Client: The target is a DNA-binding response regulator of the OmpR family, from Alphaproteobacteria: MEFESVILLVVEDEPAIQLFLEDTLQDAGFSVRVACQGDEAISLLDGADFAPVGVVTDIRLGKGLKGWDVARHARELHPEIAIVYVTGDSAADWQAYGVPKSVLLPKPFAGAQLVTAVATLLNEQTSSL

My starting design is this antibody Fv: VH: QVQLVQSGAEVKKPGASVKVSCKASGYTSTLQFMHWVRQAPGQGLEWVGWILMQKRVSFYAQKFRGRVTMTRDTSISTAYMELSRLRSDDTAVYYCARREILGGRIRKEYWGRGTLVTVSS VL: QAVLTQPPSVSGAPGQRVTISCTGSSSFNIGDSYVHWYQQLPGTAPKLLIYGDNKRQSGVPDRFSGSKSGTSASLAITGLQAEDEADYYCQSLVLTLLEYVFGGGTQLTVL

Computed backbone of the complex, before any changes:
């Protein structure tokens, strides 16, 4: 059985974590596009032919825009896009700055936790496209 | 139209296992989550878990972890739910429900007619 | 300690309007997730009526509507008909657990 290509945007500036996120999601059957910085992620999202179903973003992305900004932009473009934040920080900032109906994964997390979070949010989508 | 055909009623003793099947008629290339929901006699609906039909990815409600296993055979479009170490309070109608996403403009959800599982000594 | 609370029963006369509430708990803010509504006629499987708080599923009459405000969601049925006599369930996703939960159900009686 084949299903439609399901593309996720991964936003992560640390190469080792980036590879882990990409490999984990690809093993679960998702296509992955990677951005190393928030500005790059926003440029990809603004692209006319790029329509990811979800974004997995680290909150801290080095210099420039943070994961909060990336997720907010993604939701402006795609109101029901799945948003998963990954962080080493406390959950308090997520309550203040996280987009509605998003998931926070505190580091460290297992690959299965990432896949479950993404799949569950896709399962909850209500948009008539 | 998609129809979900479930296996027949089962009578089991405490401590046994039961495996309920759910076969989908009709094929689609969209993401397909098969949910399992149970209903004890005279009681409300209780979510058990889901399995993603295209991959071996599943997630169970905490209450059932360690006792439930969801599997699928994509060659015959069939999902399975197995519940082990049965107790009398597992007596319920077990429904499968298929939720399709990323297809069409309209979210689609289909339900089986349910499988009665009775656990009695 | 229900996560989603519904009244056990409601009733109305034909042609009237009834509402069924669904409220979260101290541990679950219903505003954090979508609310879905299901109808279950006697002896049948549940049927999705309303999804994403207020969207009607295909084939559901427009006299069924959903809304959500603050800590409460509501299913409204106008022009009540005898065939509306059924059990009604709200459902939501508890994001912190990634688990779906149903309300306890509401038995609607048409007088």
């Amino acid at each position: 059985m084949e299903f439609e290509s399901v593309i996720l945007l991964v936003v992560e500036d640390e190469p080792a974590i980036q590879l882990f996120l990409e490999d984990t999601l690809q093993d679960a059957g998702f296509s992955v596009r990677v951005a190393c910085q928030g500005d790059e992620a926003i440029s990809l999202l603004d692209g006319a032919d790029f329509a990811p179903v979800g974004v997995v973003t680290d909150i801290r992305l080095g210099k420039g825009l943070k994961g909060w900004d990336v997720a907010r932009h993604a939701r402006e473009l795609h109101p029901e896009i799945a948003i998963v934040y990954v962080t080493g920080d406390s959950a308090a900032d997520w309550q203040a700055y996280g987009v509605p109906k998003s998931v926070l994964l505190p580091k460290p997390f297992a690959g299965a936790q990432l896949v479950t979070a993404v799949a569950t949010l896709l399962n909850e989508q209500t948009s008539s496209l | 139209q998609v129809q979900l055909v479930q296996s027949g009623a089962e009578v089991k003793k405490p401590g046994a296992s039961v495996k309920v099947s759910c076969k989908a008629s009709g094929y689609t290339s969209t993401l397909q989550f098969m949910h399992w929901v149970r209903q004890a006699p005279g009681q409300g609906l209780e979510w058990v878990g889901w399995i993603l039909m295209q991959k071996r990815v599943s997630f169970y409600a905490q209450k059932f972890r360690g006792r439930v296993t969801m599997t699928r055979d994509t060659s015959i479009s069939t999902a399975y739910m197995e519940l082990s170490r049965l107790r009398s309070d597992d007596t319920a109608v077990y429904y499968c429900a298929r939720r399709e996403i990323l297809g069409g403009r309209i979210r689609k959800e289909y339900w089986g007619r349910g499988t009665l599982v009775t656990v009695s000594s | 300690q229900a996560v989603l609370t519904q009244p056990p029963s409601v009733s109305g006369a034909p042609g009237q309007r009834v509402t069924i509430s669904c409220t979260g708990s101290s541990s679950f803010n219903i505003g954090d997730s979508y609310v879905h509504w299901y109808q279950q006629l006697p002896g049948t499987a549940p049927k999705l009526l309303i999804y994403g708080d207020n969207k009607r599923q295909s084939g559901v009459p427009d006299r069924f509507s959903g809304s959500k405000s603050g800590t409460s969601a509501s299913l409204a049925i106008t022009g009540l008909q005898a065939e509306d006599e059924a059990d009604y369930y709200c459902q939501s996703l508890v994001l912190t657990l990634l688990e779906y939960v149903f309300g306890g159900g509401t038995q609607l009686t048409v007088l």

How does it sit?

Consultant: Mainly along the target's helix from V115 to E124. Numbering each chain sequentially, VH F33 and W50 rest on target A119, VL L98 covers T116, A117 and T120, and VH H35 hydrogen-bonds to N123. Target E124 forms a salt bridge with VH R99 and hydrogen bonds with VL H36 and Y100. All structures and binding effects here are predicted by computation, not measured.

Client: What do VH R105E, R107E and K108E do?

Consultant: That design scores far below the start. VH R107 originally lies against target T126, R105 grazes S127 and S128, and K108 has no steady partner. The variant cannot be placed reliably, so contacts offer no explanation. Three charge reversals may be unwelcome on this acidic target.

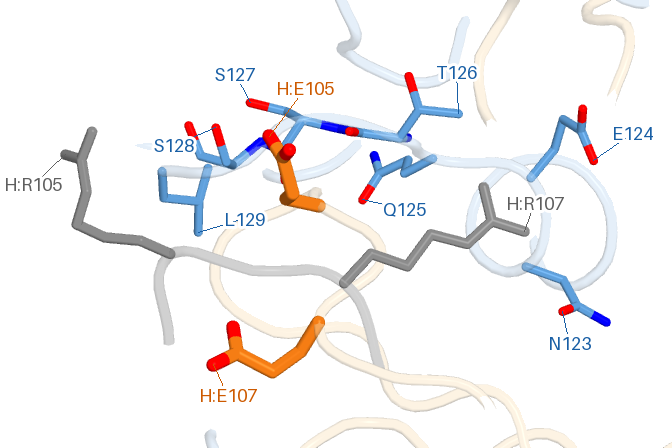
VH R105E and R107E, overlaid on the earlier pose near target N123 to L129, with old side chains gray, new ones orange and target residues blue. In every panel, a dashed line is a polar contact in that particular model; the description keeps to bonds found in a majority of the models.

Client: And VH Y27S with I101E?

Consultant: It scores about level with the start, which stays. VH 27 lets go of target M1 and E2, and VH 101 of L122 and N123, suggesting that these contacts are dispensable in this pose.

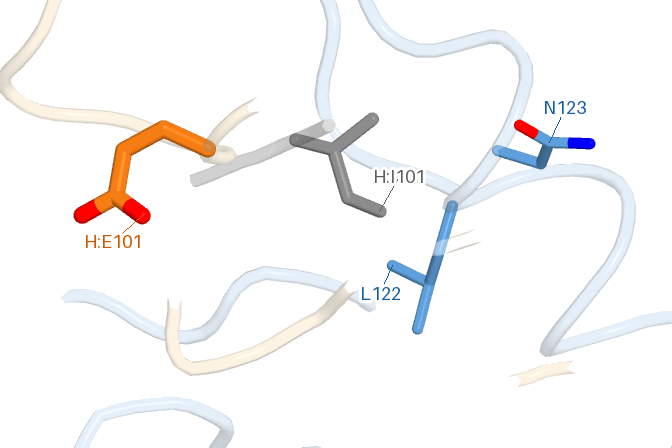
VH I101E beside target L122 and N123.

Client: What about VH R107A with VL Y100R?

Consultant: The pair is predicted to impair binding relative to the start. Alanine loses the contact with target T126, while VL 100 trades packing and a hydrogen bond at target E124 for a salt bridge. A charge pair need not replace a well-fitted ring, though either mutation could be responsible.

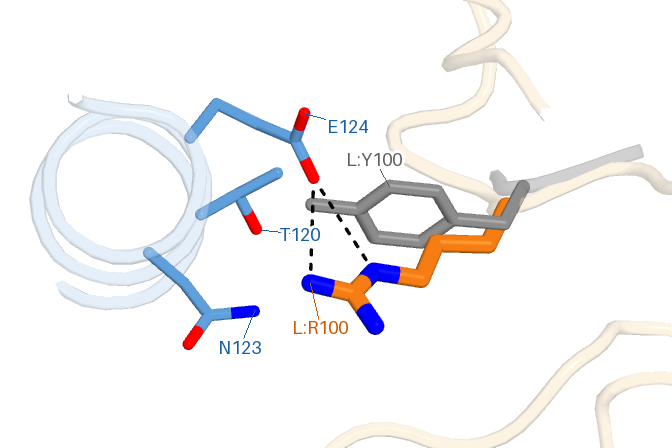
VL Y100R with target T120, N123 and E124.

Client: VH F59Y and G104R, plus VL Y34N?

Consultant: This underperforms the start in silico. VH 59 still meets target T116, and the new arginine only brushes E4 and S128. VL N34 hydrogen-bonds to target K101 and the E124 backbone, but gives up tyrosine's bond to E80 and its packing on K101 and T126, possibly a poor trade.

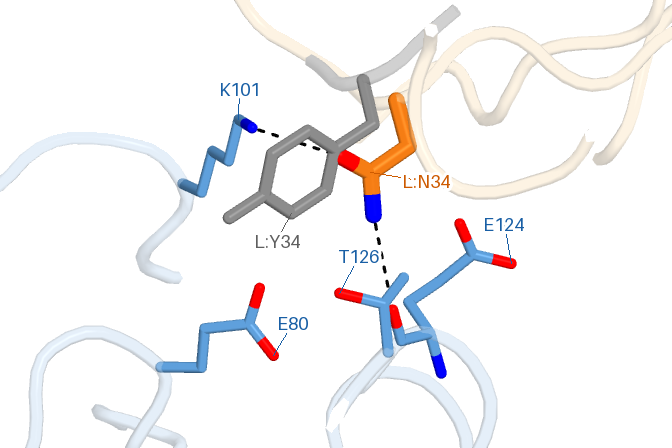
VL Y34N among target E80, K101, E124 and T126.

Client: How do VL Y34S and L98S fare?

Consultant: They score far below the start. VL S34 offers only a hydrogen bond to target K101, and S98 reaches T120 but no longer T116 or A117. Shrinking both side chains probably leaves too much surface uncovered.

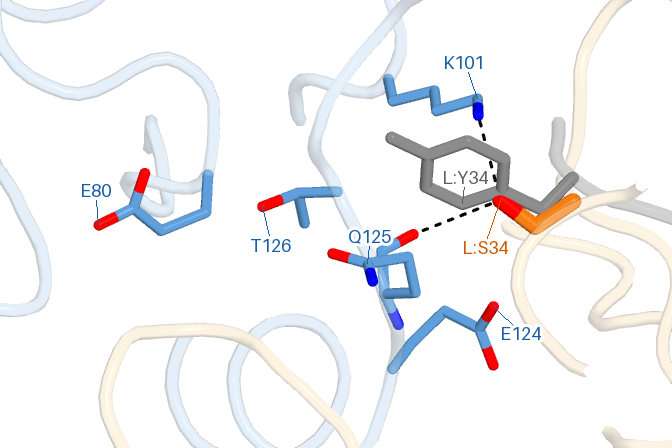
VL Y34S near target E80, K101 and T126.

Client: And VH K55V with VL L98Y?

Consultant: This outperforms the start in silico and becomes the best design so far. VH 55 moves from target A28 and G29 to V6, G29 and F30, a largely nonpolar patch that should suit valine. VL Y98 covers the same helix residues as leucine, with a broader side chain. The pose shifts, bringing VH L31 and F33 onto target L122 and breaking the salt bridge from VL K55 to target E80. Neither mutation can be credited alone.

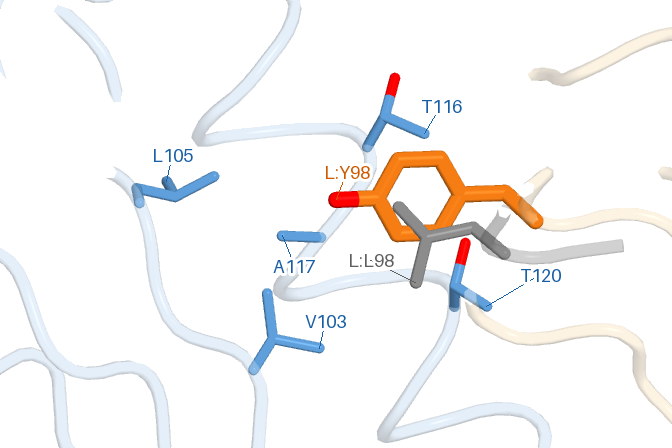
VL L98Y against target T116, A117 and T120.

Client: Building on that, VH Q54N and R107W?

Consultant: They are predicted to improve binding, and both carry forward. The shorter VH N54 keeps target V6 but leaves F3. VH R107 has no steady partner in the shifted pose, whereas tryptophan lies against target T126, so its large ring may supply useful packing.

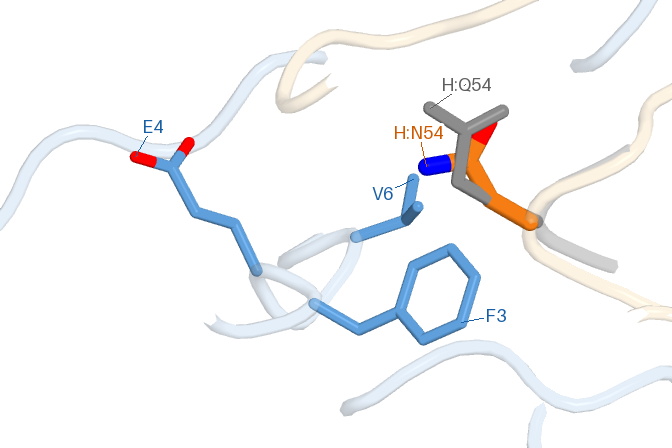
VH Q54N beside target F3, E4 and V6.

Client: What happens with VH W50S and VL G52Y?

Consultant: The design falls far below the best so far in silico. VH W50 covers target A119, while serine merely skims N123. VL 52 goes from grazing target T126 to bonding with the E124 backbone, which apparently cannot compensate. A small alanine on the helix may need a bulky partner to close the gap.

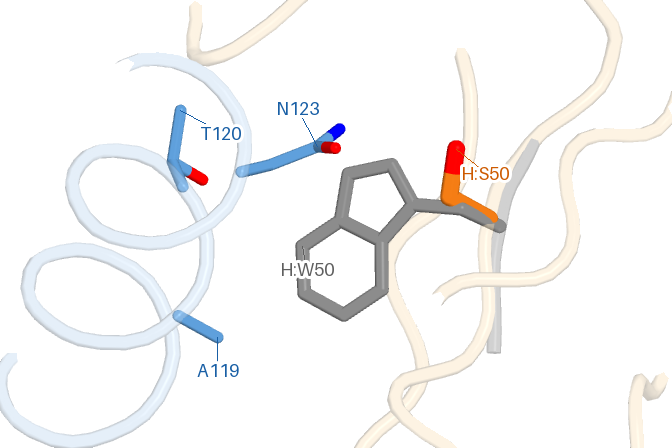
VH W50S with target A119, T120 and N123.

Client: VH S58T and R105G, with VL S33N?

Consultant: This scores above the best design so far and replaces it. VH R105 only brushes target S127, but glycine hydrogen-bonds to T126 through its backbone, perhaps helped by its flexibility. VH W107 trades target T126 for a bond to the Q125 backbone, and VH R99 gains one to N123. VH 58 stays out of contact and VL 33 still grazes target K101, though indirect contributions remain possible.

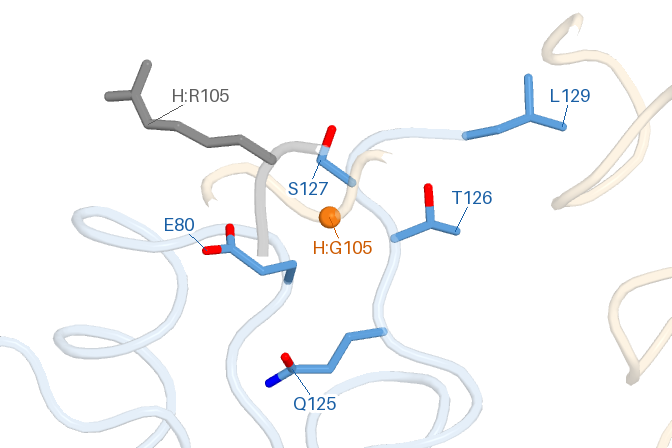
VH R105G near target Q125, T126 and S127.

Client: How about VH V55K and G105E?

Consultant: Predicted binding is greatly impaired against the new best. Glutamate loses the backbone bond to target T126. Lysine touches target A28 as well as G29, but its neighbors VH L52 and V57 leave F30, and N54 leaves V6. Both loops seem to suffer.

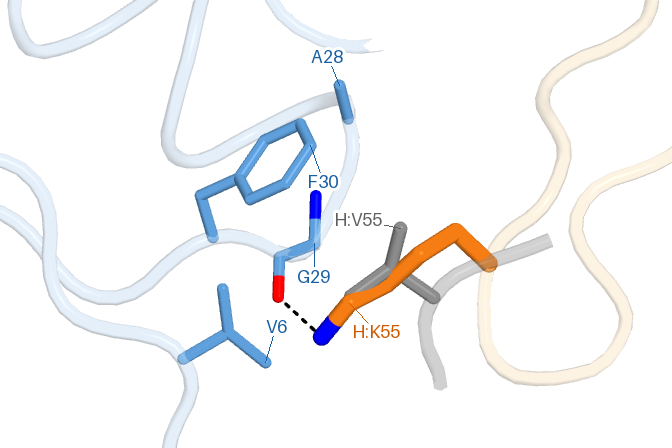
VH V55K among target V6, A28, G29 and F30.

Client: And VH L31I with G105E?

Consultant: It scores below the best design so far. The branched isoleucine keeps target V6 but swaps L122 for V53. Glutamate again loses target T126, and VH W107 loses its bond to Q125. The shared G105E is a suspect, but is not isolated.

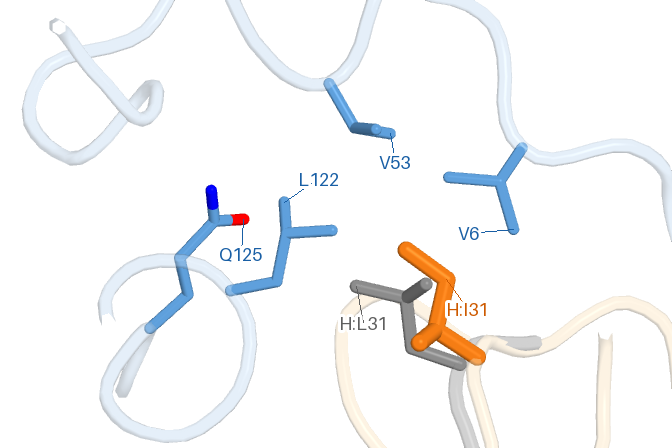
VH L31I with target V6, V53 and L122.

Client: What of VH W107R with VL N54D and Y98L?

Consultant: That underperforms the best design so far by a wide margin in silico. Arginine just grazes target Q125, where tryptophan bonds to the backbone and also rests on E124. Leucine keeps target T116 and T120 but misses A117. VL 54 has no steady contact either way, so losing the two rings is the likelier cause.

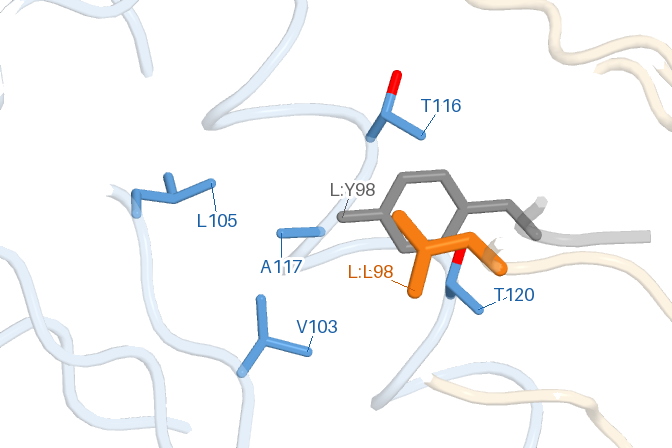
VL Y98L against target T116, A117 and T120.

Client: VH R99Y and VL Y100K?

Consultant: Together they score below the best design so far. The pose shifts, and VH 99 exchanges its bonds to target N123 and E124 for contact with Q125. VL K100 bonds to the N123 backbone but lacks tyrosine's hold on E124. That acid loses both partners, which plausibly explains the drop.

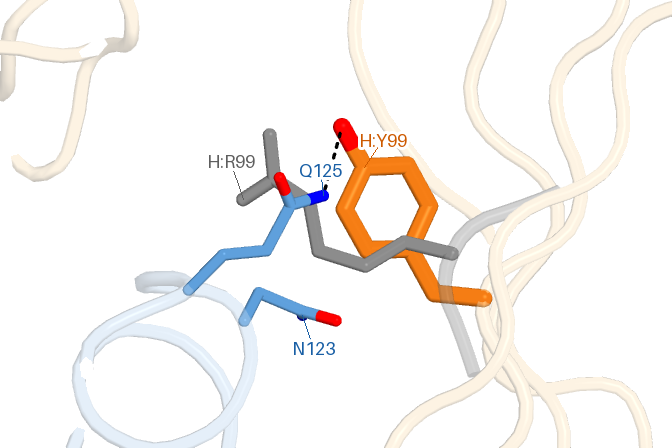
VH R99Y near target N123 and Q125, with the old binder overlaid on the new pose.

Client: And VH N54D with G105D?

Consultant: These are predicted to impair binding sharply against the best design so far. VH D54 leaves target V6, and D105 only skims T126 and S127, without glycine's backbone bond. Packing on target F30 goes too. Carboxylates are costly to bury, and may fit poorly at either site.

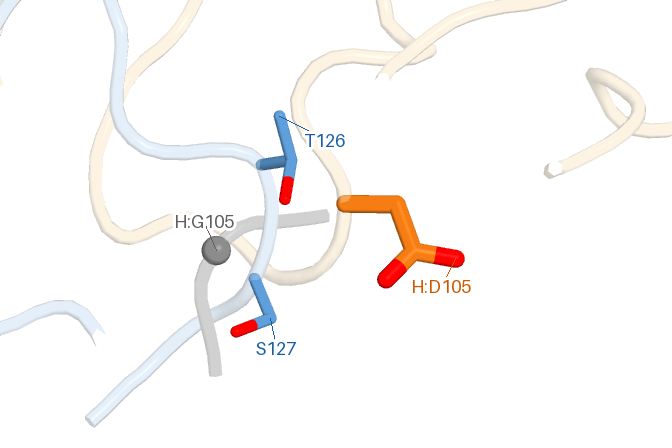
VH G105D near target T126 and S127, with the old binder overlaid on the new pose.

Client: Which design is best overall?

Consultant: The one carrying VH Q54N, K55V, S58T, R105G and R107W with VL S33N and L98Y. It scores far above the start, with a confidently predicted interface: VH: QVQLVQSGAEVKKPGASVKVSCKASGYTSTLQFMHWVRQAPGQGLEWVGWILMNVRVTFYAQKFRGRVTMTRDTSISTAYMELSRLRSDDTAVYYCARREILGGGIWKEYWGRGTLVTVSS VL: QAVLTQPPSVSGAPGQRVTISCTGSSSFNIGDNYVHWYQQLPGTAPKLLIYGDNKRQSGVPDRFSGSKSGTSASLAITGLQAEDEADYYCQSLVLTLYEYVFGGGTQLTVL

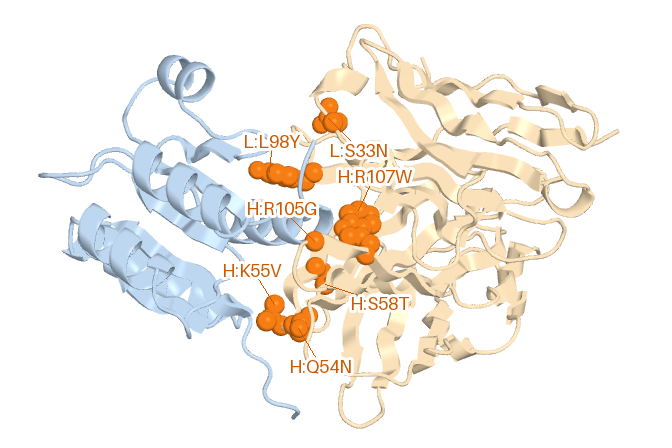
The final complex, with the target pale blue, the binder pale orange and mutated side chains as orange spheres.

Client: So what does this target want?

Consultant: The predictions favor a polar grip on target N123 and E124, from VH H35 and R99 and VL H36 and Y100. Around it they favor aromatic cover: VH F33 and W50 on target A119, VL Y98 along T116 to T120, VL Y34 on K101 and T126, and VH W107 on E124. Nonpolar VH L52, V55 and V57 suit the target's G29 and F30 patch, and glycine at VH 105 suits the tail at T126.

They disfavor shrinking those aromatics, replacing the partners of target E124, and placing acids at VH 105. Since every design combines mutations, each single-position preference remains an inference.